Designing a minibinder against a Peptostreptococcaceae ABC transporter substrate-binding protein

Target sequence: MNKQSEAKKLIDELEGVEQSVAEKAKKQDKKPKVAILFGGGNNFMLATKSSYLGDLVKTVGAENITDNLTDNVESDYIQFSLEQILKENPDYILRFAHGNIEETKKAFDDSFDKNPAWATLDAVKNGKVIDLDSSIFNVSANIHVKDSINKLGDILYGDK

Starting binder sequence: SLFDEIIDILEKQKDKDPDSLEDVFEKIKDLIEKEEKRPNFRFQRIINLIINHAQPKFKGNPKEAAKDLIELIKALQSSSKFKKLDKKSKKS

The predicted pose of the binder on its target:
């Protein structure tokens, strides 16, 4: 009896955070489009709706550009071409470094600096290329799940 | 079921070294992620919240804390919210 009330309280806390961010999403004129760049060392991929990070983006009411790139996503992460990202022109580019974090962040920066096509994206022009904090975000659920949902909501909706 | 496996691991953790409890939590996390058919992510979030809520309690009385965690997991199993969330895990 006490344990059922305690379990309900924990579930309600998570659902309350999810609902609060969903309410912010409903106030937007349109769903923001998001590209999630996943890096492990020197390889960059896009996180799909099948990944944890992709599921977070869906949870907060945003659109993942990979939904337009493939209908059948069996992989959490897919290869991409810059041309595909340019065509989609996402509102936000979220970069997540996994594994060798400093090397991966440098590789992101080098790739963006070396190819001027990145600068044509609205996300780049508007300063919406955001590095996700690996102490809060991860490839799977962690103790910071409420913080990650709130932070993502702040990123996407906190100023509009 | 995944809950039954988690409960079984916790039930066997009676004589507790606090350091070994960290290993048990990591084993449970690995079990959740490596399931033949991964549970949906909302389910994963709730399980991790419950486990992480219980983790600090192991400092004082590990046996009692494990008992409380088992009861929390069983309370989740009986919850109508769990049945709604656990679409894919219903077959396991």
């Amino acid at each position: 009896m006490n344990k059922q009330s305690e379990a309900k309280k924990l579930i309600d806390e998570l659902e309350g955070v999810e609902q609060s961010v969903a309410e912010k999403a409903k106030k937007q004129d349109k769903k923001p489009k998001v590209a999630i760049l996943f890096g492990g060392g020197n390889n960059f991929m896009l996180a799909t709706k099948s990944s944890y990070l992709g599921d977070l983006v869906k949870t907060v009411g945003a659109e993942n550009i990979t939904d337009n790139l493939t209908d059948n996503v069996e992989s959490d992460y897919i290869q991409f071409s810059l041309e595909q990202i340019l065509k989609e022109n996402p509102d936000y580019i979220l970069r997540f470094a996994h594994g060798n974090i400093e090397e991966t962040k440098k590789a992101f920066d080098d790739s963006f600096d070396k190819n001027p096509a990145w600068a044509t994206l609205d996300a780049v022009k508007n300063g919406k290329v955001i590095d996700l904090d690996s102490s809060i975000f991860n490839v799977s659920a962690n103790i910071h799940v409420k913080d990650s949902i709130n932070k993502l909501g702040d990123i996407l909706y906190g100023d509009k | 079921s995944l809950f039954d496996e988690i409960i079984d691991i916790l039930e066997k953790q009676k004589d507790k070294d606090p350091d070994s409890l960290e290993d048990v939590f990591e084993k449970i996390k690995d079990l959740i992620e490596k399931e033949e058919k991964r549970p949906n992510f909302r389910f994963q979030r709730i399980i991790n919240l419950i486990i992480n809520h219980a983790q600090p309690k192991f400092k004082g009385n590990p046996k009692e804390a494990a008992k409380d965690l088992i009861e929390l997991i069983k309370a989740l199993q009986s919850s109508s919210k769990f049945k709604k969330l656990d679409k894919k895990s219903k077959k396991s």

Every structure and every judgment of binding here came from computational prediction rather than measurement.

1. The first template, meaning the best design so far, was the starting binder. Mutant I46V/K81F altered I46, which lay against target I11, and loop residue K81, which formed salt bridges with target D12 and E15. Computationally, it bound comparably to the template, which was kept. V46 still reached I11, while F81 rested on I11 and E15, so added nonpolar contact may have offset the lost charge pairing.

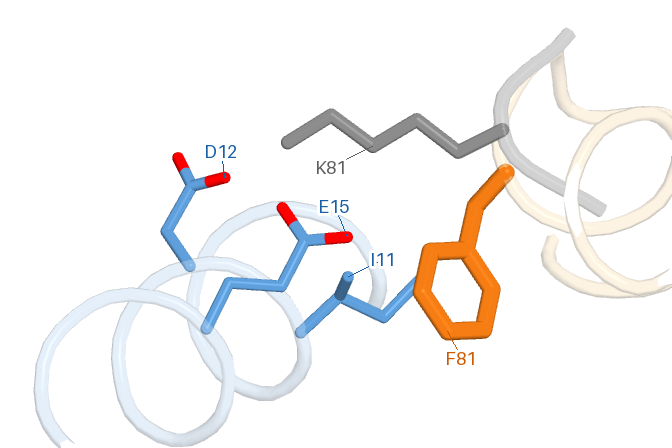
K81F is shown with target I11, D12 and E15, with the old side chain gray, the new one orange and target residues blue. Only one of the repeated predictions is pictured each time, with dashes for its possible hydrogen bonds; a bond that most other predictions lack is treated as absent in the text.

2. A75G removed a helix 4 methyl group that sat against target K3 and Q4. Predicted engagement of the target was essentially unchanged, and the template stayed. G75 only grazed Q4, but binder L76 picked up target A7, among other shifts. The methyl group seemed dispensable.

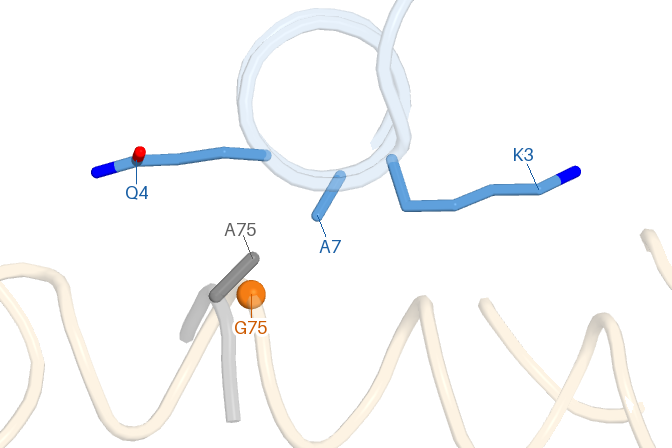
A75G is shown with target K3, Q4 and A7.

3. R42H/A75L combined that position with helix 3 residue R42, which paired with target E15 and E18. The computed outcome was negative for binding, and the mutant was dropped. No reliable bound arrangement emerged, leaving the cause uncertain. A shorter, mostly neutral histidine would pair poorly with glutamates, and leucine might have crowded the space alanine occupied.

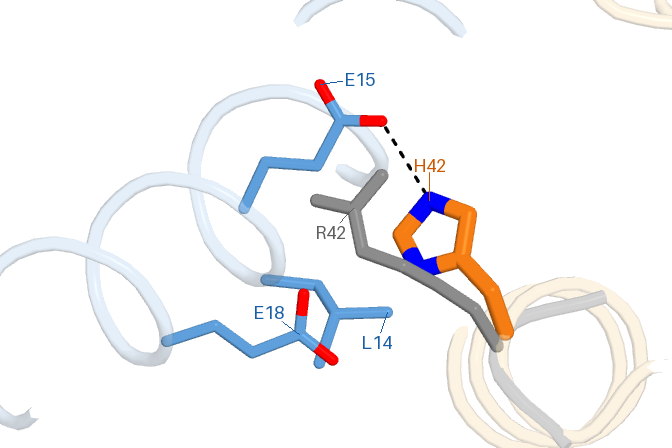
R42H is shown with target L14, E15 and E18.

4. R45L/I50F/H53R changed helix 3. R45 formed salt bridges with target E18 and D55, hydrogen-bonded to T59 and touched V145. Binder I50 brushed target L10, and binder H53 lay on L10 while hydrogen-bonding to target E6. Predicted binding trailed far behind that of the template, which stood. The complex could not be modelled with confidence. Leucine cannot supply arginine's polar bonds, making R45L a suspect, though the substitutions were not separated.

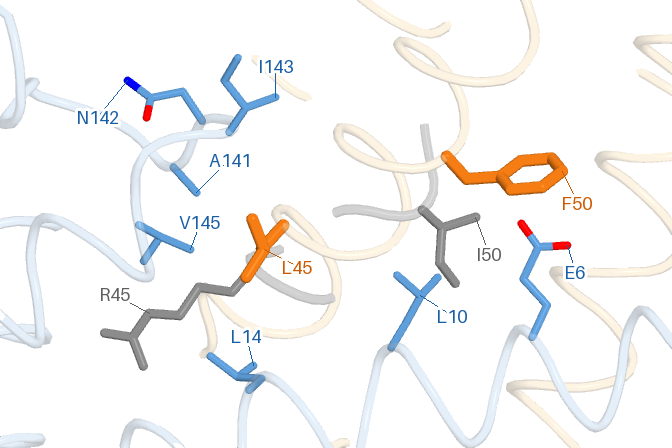
R45L and I50F are shown with target E6, L10, L14, A141, N142, I143 and V145.

5. S78Y replaced a helix 4 serine that hydrogen-bonded to target Q4. Computationally, this mutant bound less favorably than the template and was set aside. Its placement on the target was uncertain, but tyrosine was plausibly too bulky to present its hydroxyl where serine had.

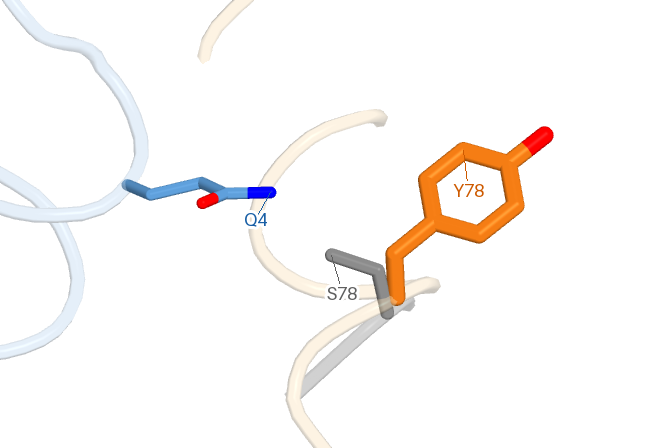
S78Y is shown with target Q4.

6. In E33F/N48S/L72I, the original E33 hydrogen-bonded to target S140, N48 touched target A141, and L72 lay across target K3, E6 and A7. Modelled engagement held about level, so the template remained. F33 touched S140 without the hydrogen bond, S48 only skimmed the target's A141–I143 loop, and I72 lost E6. Binder F82 gained target I11, which may have compensated.

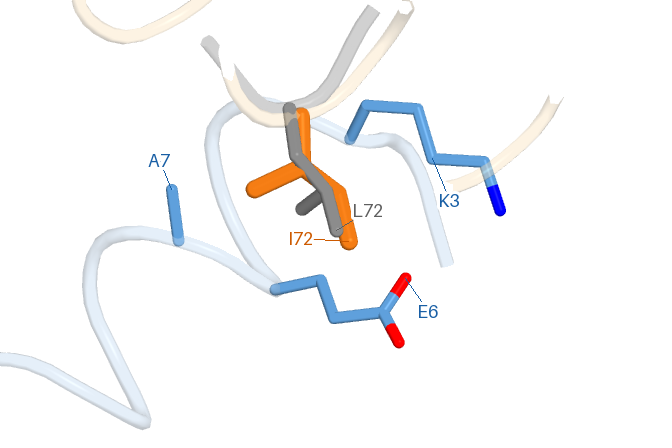
L72I is shown with target K3, E6 and A7.

7. R38H/R42K/S78T altered R38, a loop residue paired with target D76, along with R42 (paired with target E15 and E18) and S78 (bonded to target Q4). The computed outcome was flat for binding, and nothing was carried forward. H38 made no lasting contact, but K42 kept both salt bridges and T78 kept the hydrogen bond. Preserving positive charge at 42 and a small hydroxyl side chain at 78 apparently sufficed.

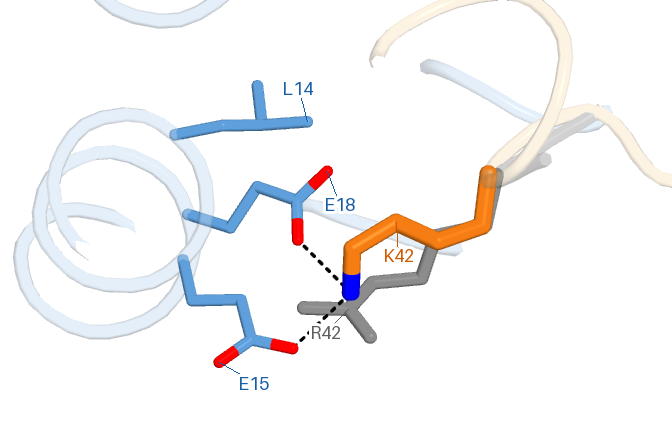
R42K is shown with target L14, E15 and E18.

8. Q44E/N48F/L49F changed the middle of helix 3, where Q44 grazed target A141, N48 rested on it, and L49 met target L14 and V145. Predicted binding far surpassed that of the template, and this mutant replaced it. F48 covered target A141, N142 and I143, while F49 spread over target L10, E13, L14, V145 and K146. E44 remained peripheral, and binder F25 gained target I143. The rings probably buried more nonpolar surface, although no substitution was tested alone.

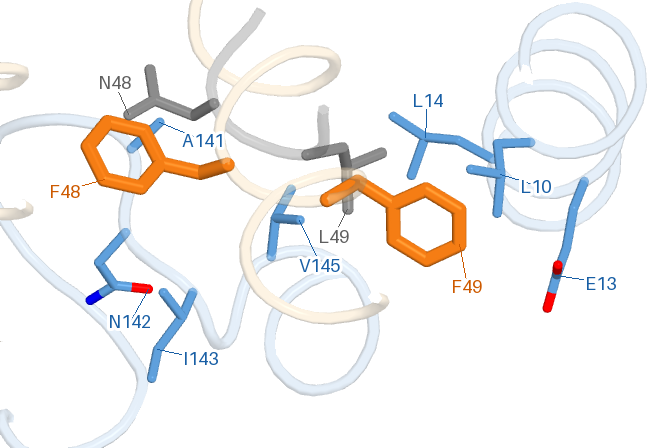
L49F and N48F are shown with target L10, E13, L14, A141, N142, I143 and V145.

9. K29Q replaced a helix 2 lysine that lightly touched target N138 and S140. Computationally, the mutant bound more favorably and became the template. Q29 made similarly faint contacts, now extending to target A141 and N142. A neutral amide may have suited this uncharged loop, but the contacts offered no clear explanation.

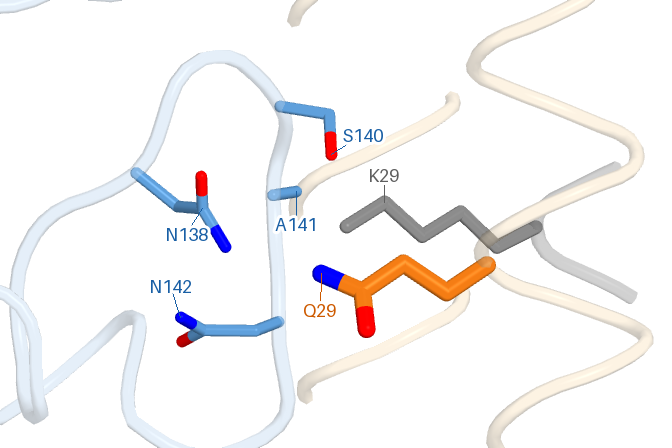
K29Q is shown with target N138, S140, A141 and N142.

10. F48H/E71Y/L76W altered F48 on the target's A141–I143 loop, E71 against target K3, and L76 against target I11. Predicted engagement waned sharply, and the template was retained. H48 hydrogen-bonded to the A141 backbone but lost I143, while Y71 and W76 kept their predecessors' partners. Binder R42 lost its salt bridge to target E15, and binder E44 lost a hydrogen bond to the A141 backbone. Poorer nonpolar coverage at 48 was one possible cause, and added bulk on helix 4 another.

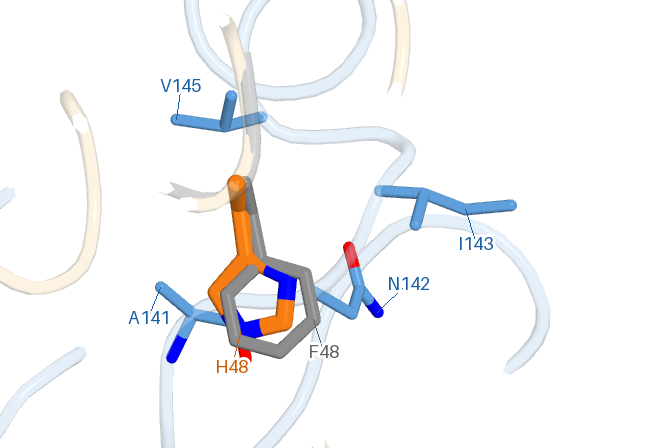
F48H is shown with target A141, N142, I143 and V145.

11. L72H replaced the leucine lying across target K3, E6 and A7. The computed outcome was negative for binding, so leucine stayed. H72 kept those neighbors and even added a hydrogen bond to E6. Since isoleucine had been tolerated in mutant 6, the cost of partly burying a polar ring probably outweighed that bond.

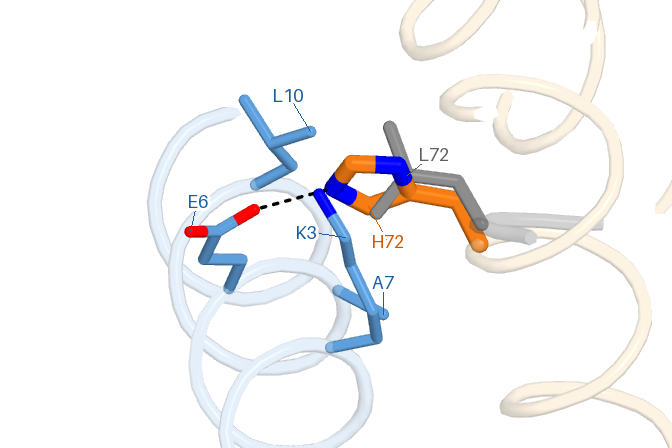
L72H is shown with target K3, E6, A7 and L10.

12. I46V/F49V/K81E changed I46 on target I11, F49 in the patch around target L14 and V145, and K81, now only brushing target E15. Predicted binding resembled that of the template, which was kept. V46 held I11, and E81 sat near the like-charged E15. V49 gave up target E13 and K146 but retained L10, L14 and V145, suggesting that covering these nonpolar residues mattered more than having a ring.

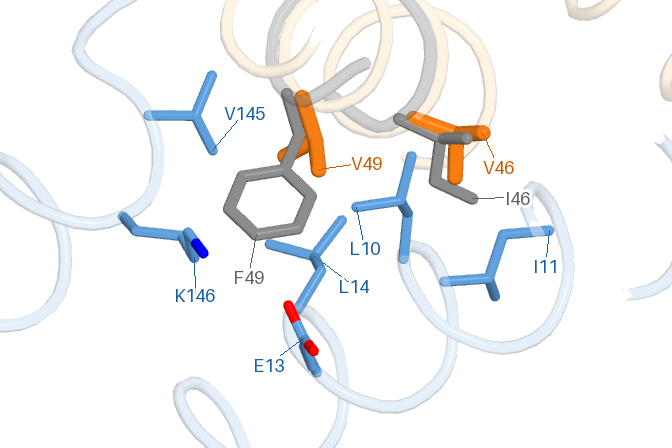
F49V and I46V are shown with target L10, I11, E13, L14, V145 and K146.

13. R45F/F48H altered R45, which paired with target E18 and D55 and lay on Y52 and V145, and F48 on the target's A141–I143 loop. Computationally, the mutant bound far less favorably and was discarded. The binder shifted, with F45 settling on target L14, I143, V145 and K146, and H48 touching only target N142. Binder F41 slid off target S50 and S51. The arginine's salt bridges may have held helix 3 in register, but F48H had also appeared in mutant 10 and could have shared the cost.

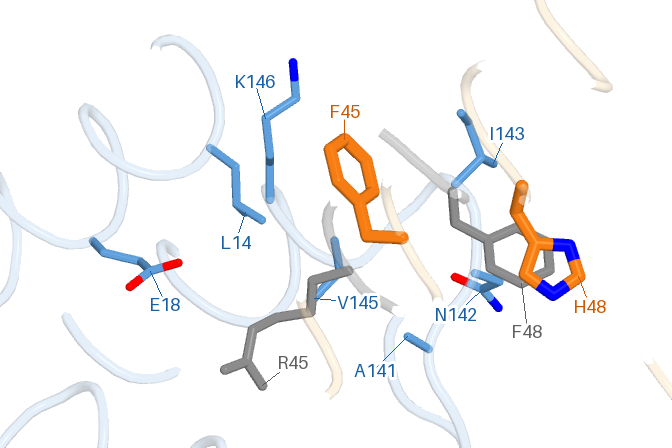
R45F and F48H are shown with target L14, E18, A141, N142, I143, V145 and K146.

14. H53M/A75N/K81Y changed H53 (on target L10 and bonded to E6), A75 (against target K3 and Q4) and K81 (near target E15). Modelled engagement fell steeply, and the template stood. M53 kept L10 but lost the hydrogen bond, N75 kept alanine's neighbors, and Y81 touched target I11 and bonded to E15. A ring at 81 had been tolerated in mutant 1, so the lost E6 bond or crowding at 75 seemed likelier causes.

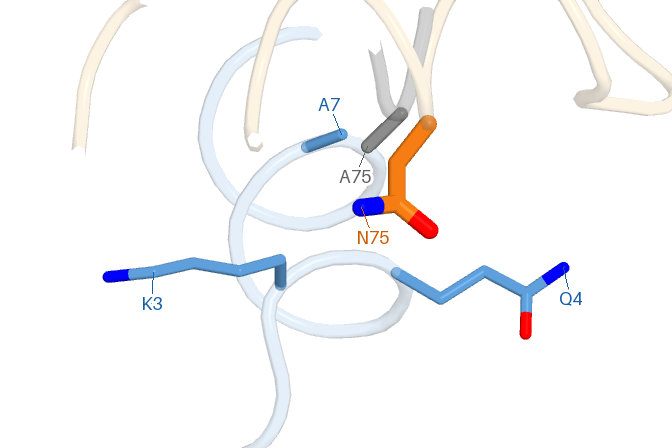
A75N is shown with target K3, Q4 and A7.

15. E33D/I50L/E71D made conservative changes to E33 (bonded to target S140), I50 (on target L10) and E71 (on target K3). The computed outcome was positive for binding, and this mutant became the template. D33 lost the hydrogen bond, while L50 and D71 kept the same partners. Binder I51 gained target I143 and binder F82 gained target K8, though binder L76 left target I11. Subtle repacking may have helped, but no single substitution could be credited.

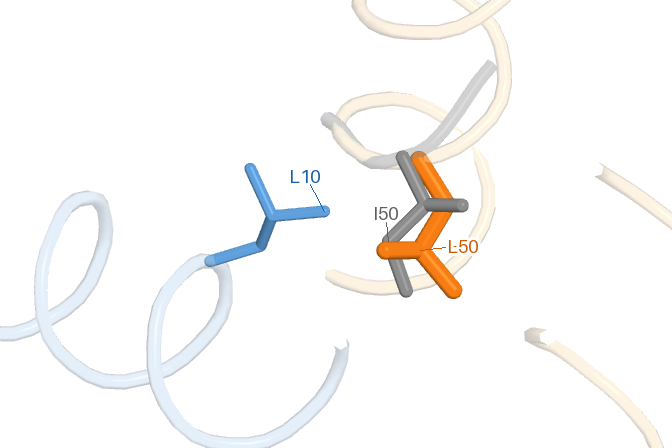
I50L is shown with target L10.

16. P56Q/E64K changed residues in helices 3 and 4 that had no persistent target contact. Predicted binding surpassed that of the template, and both substitutions were carried forward. Neither new residue engaged the target either. However, binder R45 hydrogen-bonded to target T59, and binder K57 paired with target E6 while nearing the like-charged K3. The effect was presumably indirect, perhaps because removing proline regularized helix 3.

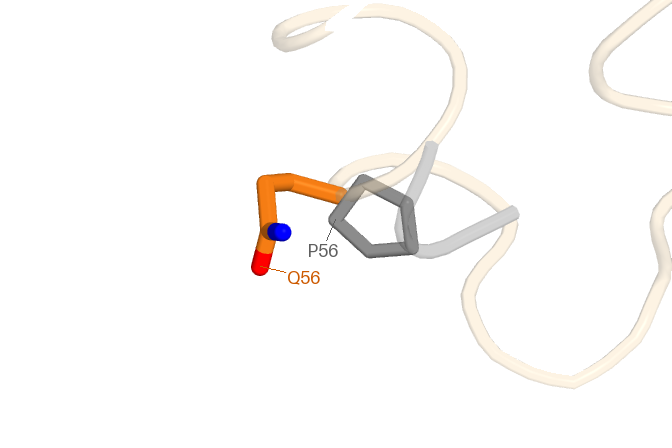
P56Q is shown, with no target residue close enough to be drawn.

17. I46V/L50I/D68E altered I46 on target I11, L50 on target L10, and D68, which paired with target K3 while lying near the like-charged E6. Computationally, the mutant bound less favorably, leaving the template in place. Each new residue kept the same partners, while binder L72 lost target K3 and binder L76 regained target I11. I46V had been tolerated in mutants 1 and 12, which pointed tentatively to the reversal at 50 or the longer acid at 68.

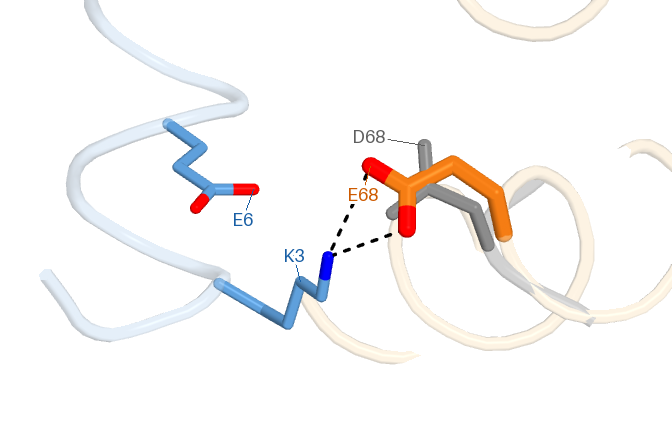
D68E is shown with target K3 and E6.

The best design overall was mutant 16, carrying K29Q/E33D/Q44E/N48F/L49F/I50L/P56Q/E64K/E71D. Its interface was modelled with confidence, and its predicted binding far exceeded that of the starting binder.

Final binder sequence: SLFDEIIDILEKQKDKDPDSLEDVFEKIQDLIDKEEKRPNFRFERIIFFLINHAQQKFKGNPKKAAKDLIDLIKALQSSSKFKKLDKKSKKS

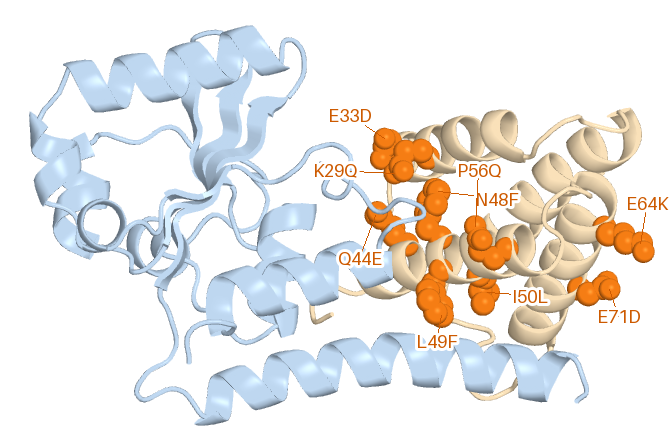
The final complex is shown with the target pale blue, the binder pale orange and side chains that differ from the start as orange spheres.

The predictions favored a nonpolar center on binder helix 3, with phenylalanine at 48 over target A141–I143, a hydrophobic residue at 49 over target L10, L14 and V145, and aliphatic residues at 46 and 50 against target I11 and L10. Binder F41 lay over target S50, S51, Y52 and D55 but was never varied. Around this center, they favored arginine at 45 for target E18 and D55, a positive charge at 42 for target E15, and histidine at 53 for target E6. On helix 4, they favored an aliphatic residue at 72, a very small one at 75, and serine or threonine at 78 for target Q4, with D68 paired to target K3. Glutamine was preferred to lysine at 29.

The clearest substitutions to avoid were histidine at 72 and tyrosine at 78, each tested alone. Nonpolar residues at 45, histidine at 42 or 48, replacements of H53 and larger residues at 75 were also disfavored in the predictions, though only in combination with other substitutions.